A tryptophan set in a strand, close to a run of acidic residues, marks this site on the SnoaL-like domain from Arachnia propionica. All structures and binding effects described here were computed, and none was measured.

Target sequence: MSDFRRKLAEFFDAENRRDWDNYREFLHPQVEWVLEEDVIKGRERYCETIVAAYAQSASRFRMHQMLEFEDGRRIATLLVDTDGRRSLDIFEFEDGLIRREWEYLLGCGADWNGRSLSYGRGQEDAGEIPL

Starting antibody Fv: VH: EVQLVQSGAEVKKPGASVKVSCKASGYNFTLLDMHWVRQAPGQGLEWIGGIYFTVEKTKYRQKFQGRVTMTADTSTSTVYMELSSLRSEDTAVYYCARGMQPSGWYGLYGPLEVWGQGTLVTVSS VL: DVQVTQSPSSLSASVGDRVTITCRSSQSLLNGNDIDALSWYLHKPGKAPQLLIYEASKRASGVPDRFSGSGSGTDFTLTISSLQPEDFATYYCMQNRKRSYTFGQGTKVEIK

The predicted pose of the binder on its target:
Amino acid sequence: MSDFRRKLAEFFDAENRRDWDNYREFLHPQVEWVLEEDVIKGRERYCETIVAAYAQSASRFRMHQMLEFEDGRRIATLLVDTDGRRSLDIFEFEDGLIRREWEYLLGCGADWNGRSLSYGRGQEDAGEIPL
Amino acid sequence: EVQLVQSGAEVKKPGASVKVSCKASGYNFTLLDMHWVRQAPGQGLEWIGGIYFTVEKTKYRQKFQGRVTMTADTSTSTVYMELSSLRSEDTAVYYCARGMQPSGWYGLYGPLEVWGQGTLVTVSS
Amino acid sequence: DVQVTQSPSSLSASVGDRVTITCRSSQSLLNGNDIDALSWYLHKPGKAPQLLIYEASKRASGVPDRFSGSGSGTDFTLTISSLQPEDFATYYCMQNRKRSYTFGQGTKVEIK
Repeated sequence: MSDFRRKLAEFFDAENRRDWDNYREFLHPQVEWVLEEDVIKGRERYCETIVAAYAQSASRFRMHQMLEFEDGRRIATLLVDTDGRRSLDIFEFEDGLIRREWEYLLGCGADWNGRSLSYGRGQEDAGEIPL
Repeated sequence: EVQLVQSGAEVKKPGASVKVSCKASGYNFTLLDMHWVRQAPGQGLEWIGGIYFTVEKTKYRQKFQGRVTMTADTSTSTVYMELSSLRSEDTAVYYCARGMQPSGWYGLYGPLEVWGQGTLVTVSS
Repeated sequence: DVQVTQSPSSLSASVGDRVTITCRSSQSLLNGNDIDALSWYLHKPGKAPQLLIYEASKRASGVPDRFSGSGSGTDFTLTISSLQPEDFATYYCMQNRKRSYTFGQGTKVEIK
């Protein structure tokens, strides 16, 4: 597993645990979060936004698949949360930190392979997904 | 408790400007978008514009572009709306309204959950 | 800009009646998570507007169960299942899909 794959796995784990102190350590000070036509700029704004979004949500997500770009700097992730919401997130690293994230929202439904979220039970996630 | 408290009624002459304030309390001021909506006598609700703090953008309805300026003072948690070149048809009650706190990361553009008490602006010739 | 059009412009009804109001959008209001960015407001003279329904069908906190929203994409309906005396007001739909928000023209509900 590349160093960036490990870092992303730890990043998502921190998010799911609401460990915001460790979470922010993965973000470049000038990180950009691109969502549709909007860009959230800076680590402080990024963290403030994500903390508020989860303040009253018990939603958790897991990574179904992680795909490395040949440039050695970008990783695409296929995510699904406990409400069945899916996304494609592309992460770009700079100086070992997340410098940019493009998030493409893909709607609700079954998991990526047409199975219910119960297919992604903890033991299968731990053994199958590189997180 | 979340509150939006607006400045008092204004009487202006055509051609003047008016600046209405909206002081927010009870939440993290720069976390949620703030909007201005008006209702002229006998008319429906009309969105004027909004400040989207999370993405550092301000958007105005096209018909107000060039006459409206929305600003914020984070030290006092106050949003201002200034409308210039006033006309009699600008006579209305002006409301500030805050966007709803999103749940999860799937909504930057929330419905208007919390409203100020309204500010009557009268433009008399 | 996204336009939203309400109908009817006004209606008269008796206490206990079922009332329906429609809102039609010039563009789909579904976001990337298949959630409709359409909300409904109640407005009485001398009072601030009140959010009733958001995401097409979710009731805001404290809103009675007689208010319900339905529809998706471009066509939406607000239903009051049993009209009460306090429900006569003007009702507005609003789209919040993008940074530019749009209200419908309003529907005045009058008690016969």

Numbering is sequential along each chain. H: and L: mark the binder's heavy and light chains, and target residues have no prefix. Each mutant was made from and compared with the reference, the best design so far, which was initially the starting Fv.

In H:V55→I/H:W105→M, the old CDR-H2 valine had rested against D38, and the CDR-H3 tryptophan against W33 and L35. The pair was predicted to be harmless but no better, and was not kept. Isoleucine still met D38, methionine only grazed E103, and H:L108 left L35. The tryptophan's packing was apparently dispensable.

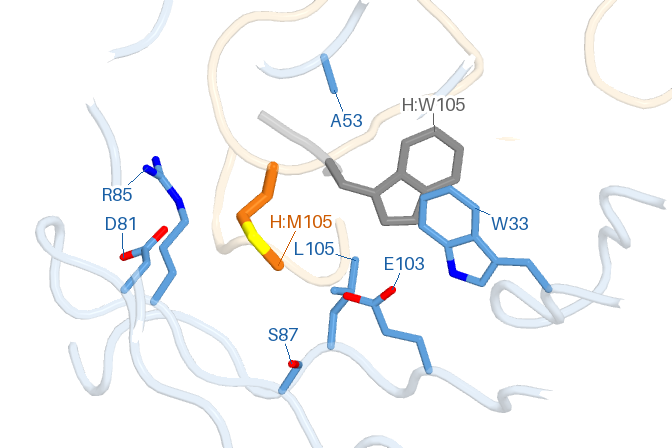
H:W105→M near W33, R85 and E103, with the old side chain gray, the new one orange and target residues blue. Throughout, dashed lines are the polar contacts of just the one model drawn; the text counts only contacts that most of the models share.

H:Y109→R/L:D34→R replaced a CDR-H3 tyrosine hydrogen-bonded to D38 and a CDR-L1 aspartate that brushed G107 and C108. This mutant ranked lower. H:R109 formed salt bridges with E36, E37 and D38, and L:R34 lay against G107, while L:N33 lost R85. The new ion pairs may not have repaid the cost of stripping water from their charges.

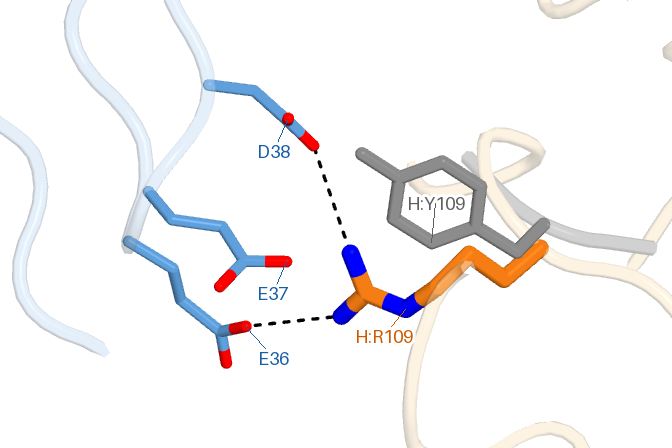
H:Y109→R beside E36, E37 and D38.

H:N28→W/H:Y109→R changed the same D38-bound tyrosine, along with a CDR-H1 asparagine at the fringe of E48. The combination was expected to reduce affinity. Tryptophan settled against E48, and arginine paired with E36 and E37. Since this mutant and the previous one shared H:Y109→R, that mutation was the likelier cause.

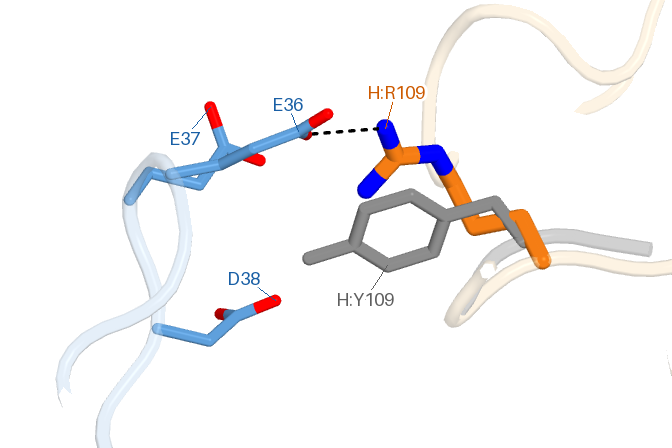
H:Y109→R and the acidic stretch E36, E37 and D38.

Before H:F53→V/H:S103→R, the CDR-H2 phenylalanine had made a backbone hydrogen bond to R45, and the CDR-H3 serine had skimmed A53, Q56 and S57. By the model, the mutant was far less likely to bind. It could not be placed reliably on the target, so no contacts explained the result.

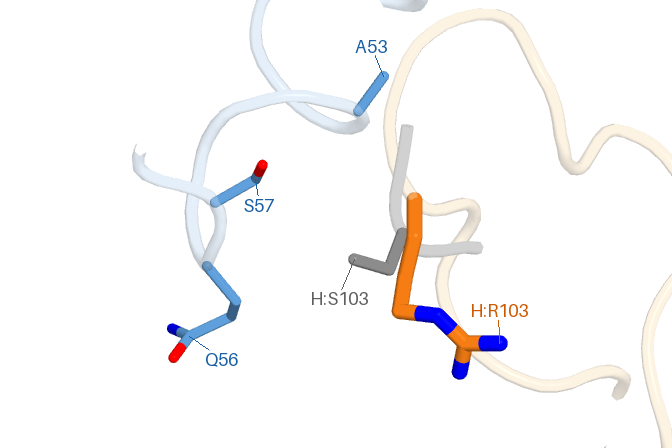
H:S103→R with A53, Q56 and S57.

H:V55→I/L:K98→S altered the valine on D38 and a CDR-L3 lysine lightly touching E36 and E37. These mutations were predicted to impair binding. Isoleucine stayed on D38, but serine found no lasting partner. H:V55→I had been tolerated in another pairing, which suggested a cost to removing positive charge near the acidic loop.

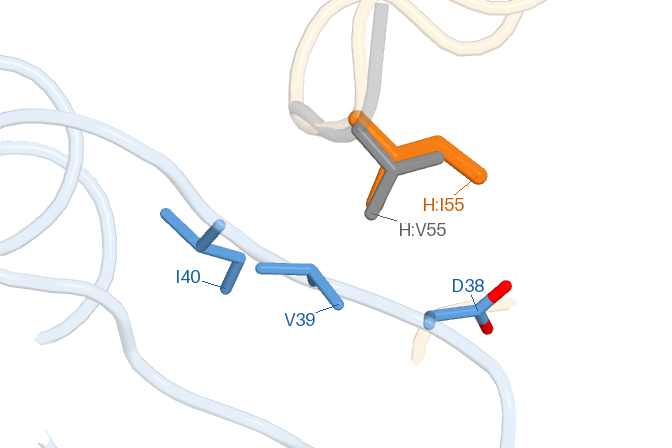
H:V55→I next to D38, V39 and I40.

H:W105→Y/H:Y106→W exchanged neighbouring aromatics, the tryptophan on W33 and L35 and the tyrosine on R85. The swap was predicted to improve binding, and it became the reference. H:Y105 now lay against R85, while H:W106 covered W33, L35, I40 and T49. L:R99 gained a salt bridge to E37, although H:L108 lost L35 and L:N33 lost R85. Broader coverage of the hydrophobic patch probably helped, but neither mutation could be credited alone.

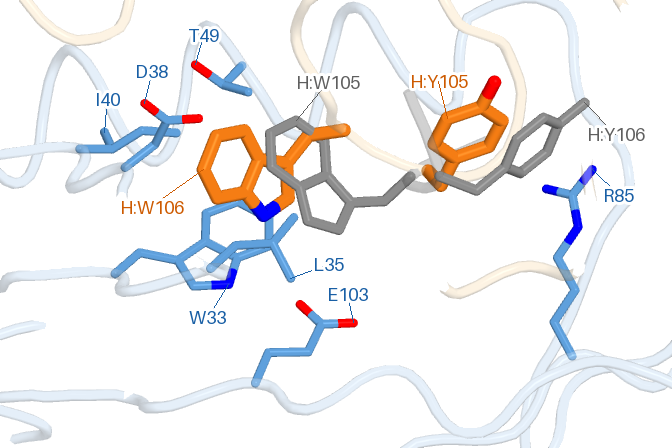
H:W105→Y/H:Y106→W near W33, L35, I40, T49 and R85, with the old binder laid onto the new pose.

In H:G104→N/L:D34→R, the glycine had shared a backbone hydrogen bond with A53, and the aspartate had touched G107 and bonded to the C108 backbone. The mutant ranked below the new reference. Asparagine only grazed A53, arginine leaned on C108 without that bond, and H:Y105 moved from R85 to W33, I50 and Y54. Losing hydrogen bonds to the target's backbone was a plausible cause.

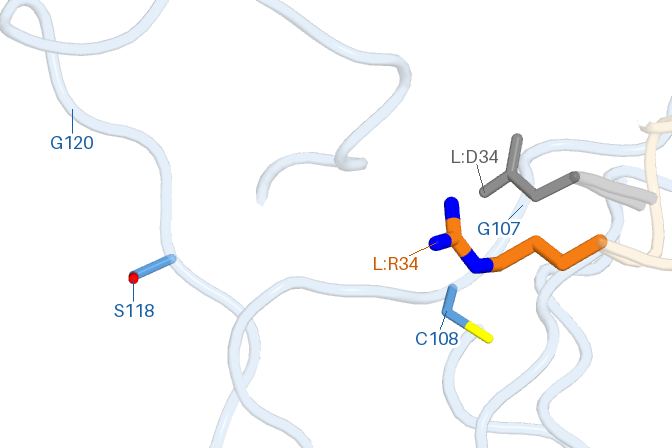
L:D34→R near G107 and C108.

H:Y105→R/L:G32→S replaced the tyrosine on R85 and a CDR-L1 glycine bonded backbone to backbone with G107. Expected affinity was about unchanged, and the reference stood. Arginine formed salt bridges with E15, E101 and E103 and hydrogen bonds with Y23 and Y46. Serine kept the G107 bond and added one to E36. However, H:W106 left W33, L35 and I40 for F61, R85 and L105, so the polar gains may merely have offset poorer packing.

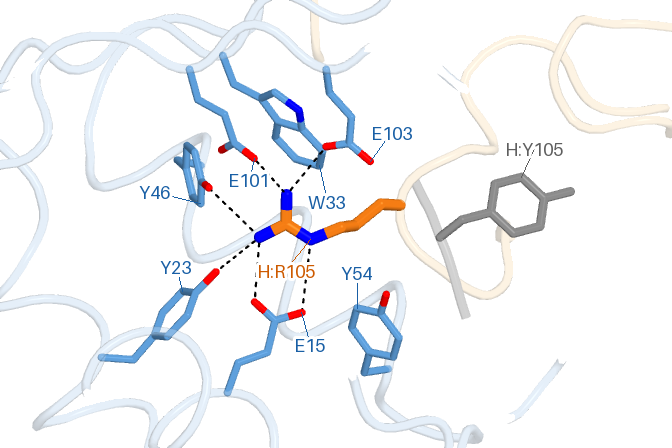
H:Y105→R among E15, Y23, W33, Y46, Y54, E101 and E103.

H:V55→D/H:S103→G changed the valine lying on D38 and V39 and the serine loosely facing A53, Q56, S57 and R85. It was predicted to be very harmful. No dependable pose emerged, leaving only conjecture: aspartate might have repelled D38, and glycine might have loosened CDR-H3.

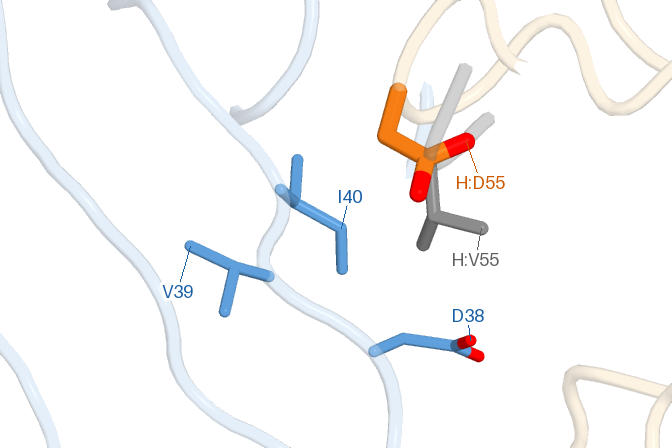
H:V55→D with D38, V39 and I40.

In H:W106→V/L:R99→K, the tryptophan had spanned W33, L35, I40 and T49, and the CDR-L3 arginine had formed salt bridges with E37 and D38. This pair was expected to enhance affinity and was carried forward as the reference. Valine retained only W33, and lysine preserved the bridges. Meanwhile H:K57 paired with D38, H:L108 regained L35, and L:N33 regained R85. The smaller side chains perhaps let the surrounding loops seat better, though their separate effects were unknown.

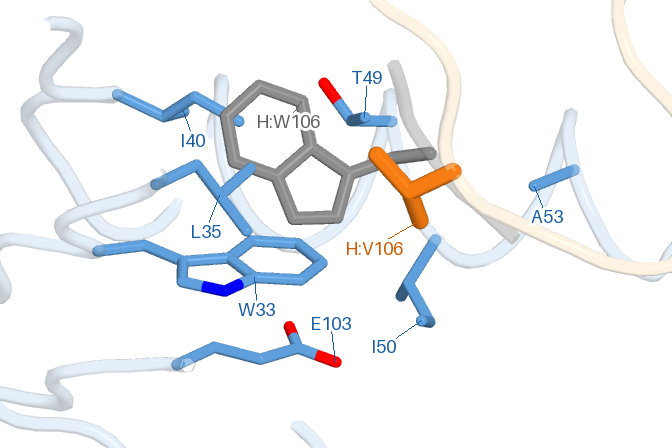
H:W106→V facing W33, L35, I40 and T49.

H:L31→H/H:V106→E replaced a CDR-H1 leucine on the helix residues E48 and A52, together with the valine on W33. The result ranked far lower. Histidine hydrogen-bonded to E48 but gave up A52, glutamate lay against L105 instead of W33, and H:G104 lost its backbone bond to R85. A carboxylate probably suited the hydrophobic patch poorly, although the histidine could also have contributed.

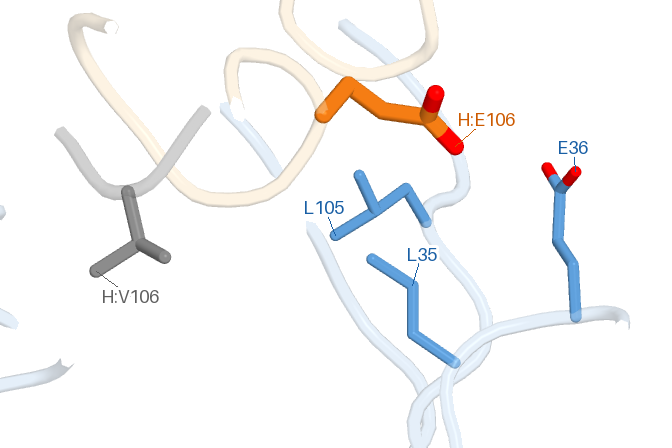
H:V106→E near L35, E36 and L105, with the old binder laid onto the new pose.

Before H:E56→R/H:L108→P, the CDR-H2 glutamate had just reached R45, and the CDR-H3 leucine had covered L35 and D38. The mutations were predicted to impair binding severely. Arginine put a like charge beside R45, and proline scarcely met D38. H:V106 also lost W33, and H:G104 its bond to R85. Both repulsion and proline's constraint on the loop backbone were plausible causes.

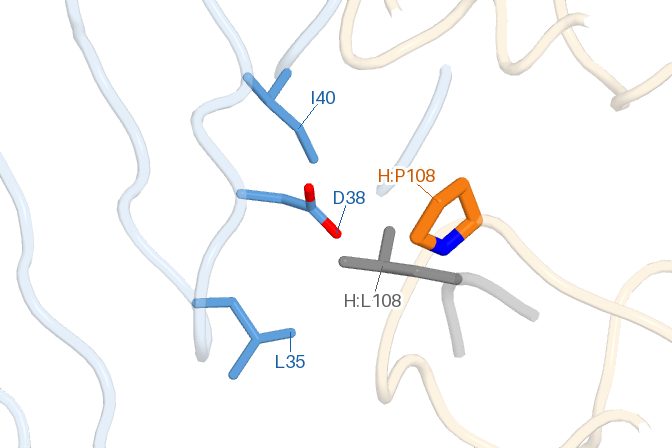
H:L108→P beside L35, D38 and I40.

H:Q101→V/H:G104→L altered a CDR-H3 glutamine on A52 and the glycine whose backbone bonded to A53 and R85. Binding became much less likely, by the model. Valine stayed on A52, and leucine nestled among W33, I50, A53 and Y54, but the backbone bonds vanished. H:V106 lost W33 and H:L108 lost D38. As with asparagine earlier, a side chain at H:104 seemed to displace the loop.

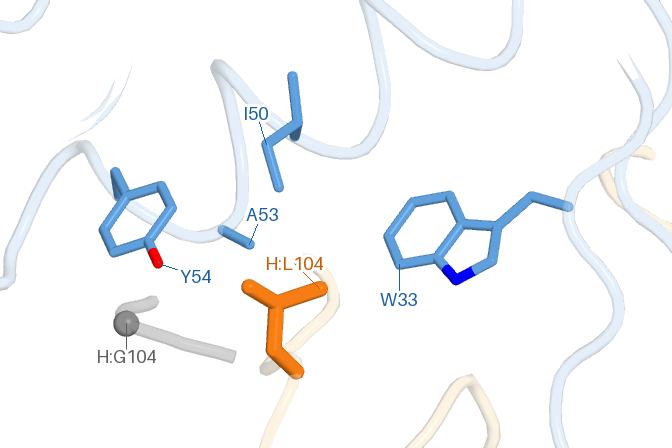
H:G104→L among W33, I50, A53 and Y54, with the old binder laid onto the new pose.

H:V55→L/H:Y109→H changed partners of D38, the valine that pressed against it and the tyrosine that hydrogen-bonded to it. Affinity was expected to fall sharply. Leucine remained on D38, but histidine made no persistent contact, and both H:G104 and L:N33 lost R85. The shorter histidine probably could not reach as far as the tyrosine hydroxyl, though leucine's share was not isolated.

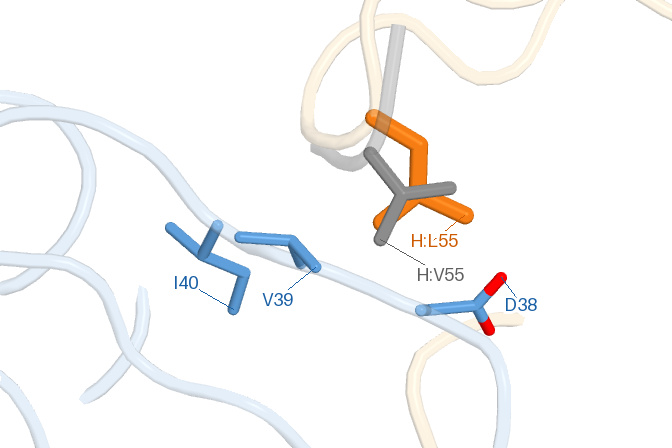
H:V55→L alongside D38, V39 and I40.

In H:T54→D/H:Y109→R, the CDR-H2 threonine had sat against I40 and R45, and the tyrosine had bonded to D38. The mutant was predicted to be harmful to binding. Aspartate only brushed V39, I40, R45 and T49, arginine hardly reached D38, and H:L108 shifted from L35 and D38 to L105. Neither new charge formed a salt bridge, so close contacts were apparently surrendered for little return.

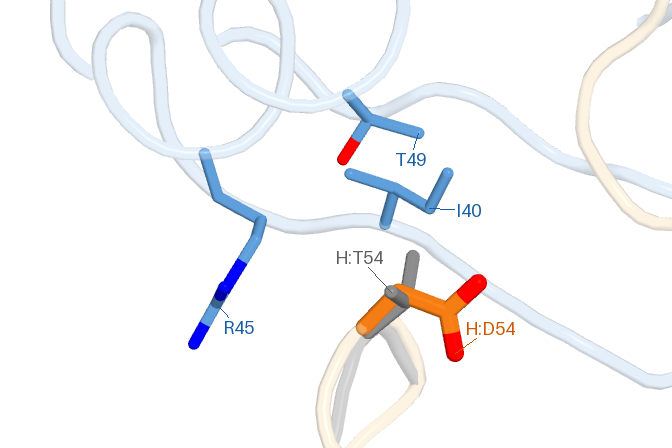
H:T54→D near I40, R45 and T49.

H:L31→I/H:S103→G replaced the leucine on E48 and A52 and the serine at the edge of A53, Q56 and S57. It ranked much lower than the reference. Isoleucine kept the same partners, glycine grazed A53 and R85, and H:V106 even gained L35 and T49, so the contacts did not explain the drop. Every mutant lacking H:S103 fared very poorly, hinting that this serine supported the loop's shape.

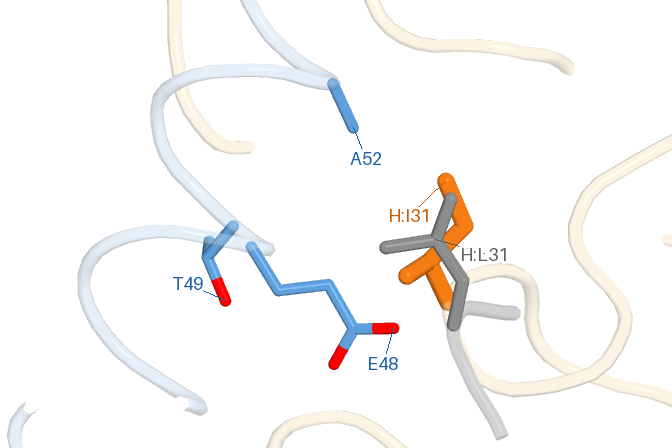
H:L31→I against E48, T49 and A52.

The best design overall was the reference reached with H:W106→V/L:R99→K. It differed from the starting Fv by H:W105→Y/H:Y106→V/L:R99→K, ranked far higher than that design, and had a confidently predicted interface.

Final sequence: VH: EVQLVQSGAEVKKPGASVKVSCKASGYNFTLLDMHWVRQAPGQGLEWIGGIYFTVEKTKYRQKFQGRVTMTADTSTSTVYMELSSLRSEDTAVYYCARGMQPSGYVGLYGPLEVWGQGTLVTVSS VL: DVQVTQSPSSLSASVGDRVTITCRSSQSLLNGNDIDALSWYLHKPGKAPQLLIYEASKRASGVPDRFSGSGSGTDFTLTISSLQPEDFATYYCMQNRKKSYTFGQGTKVEIK

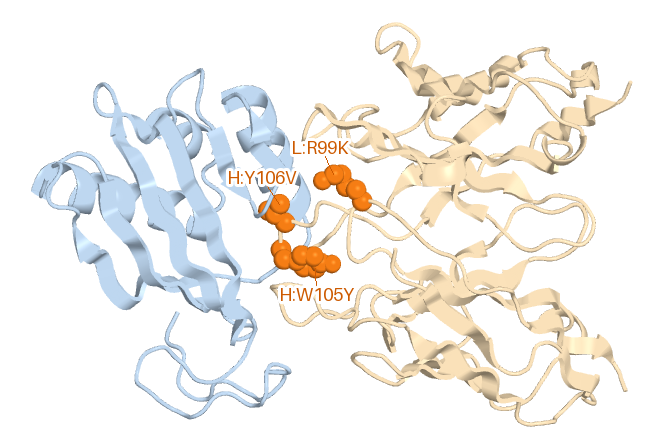
The whole final complex, with the target pale blue, the binder pale orange and side chains that differ from the start as orange spheres.

For this target, the predictions favored a binder that surrounded D38. H:Y109 supplied a hydrogen bond, H:V55 and H:L108 supplied aliphatic packing, and H:K57 and L:K99 supplied salt bridges, the latter also reaching E37. At the hydrophobic patch, they favored compact H:V106 on W33 and H:L108 on L35, with H:Y105 on R85 at a comparatively tolerant position. Backbone hydrogen bonds held the rest, from H:G104 to A53 and R85, from H:T30 and H:F53 to R45, and from L:G32 to G107. H:L31 added packing on E48 and A52, as did H:T54 on I40 and R45.

Because mutations came in pairs, the cautions for single positions are inferences. The predictions disfavored arginine or histidine at H:109, asparagine or leucine at H:104, replacement of H:S103, and proline at H:108. They also disfavored acidic residues at H:54, H:55 or H:106, and arginine at H:56 or L:34. Overall, they favored preserving the fit and backbone bonds of CDR-H3 over adding salt bridges or bulk.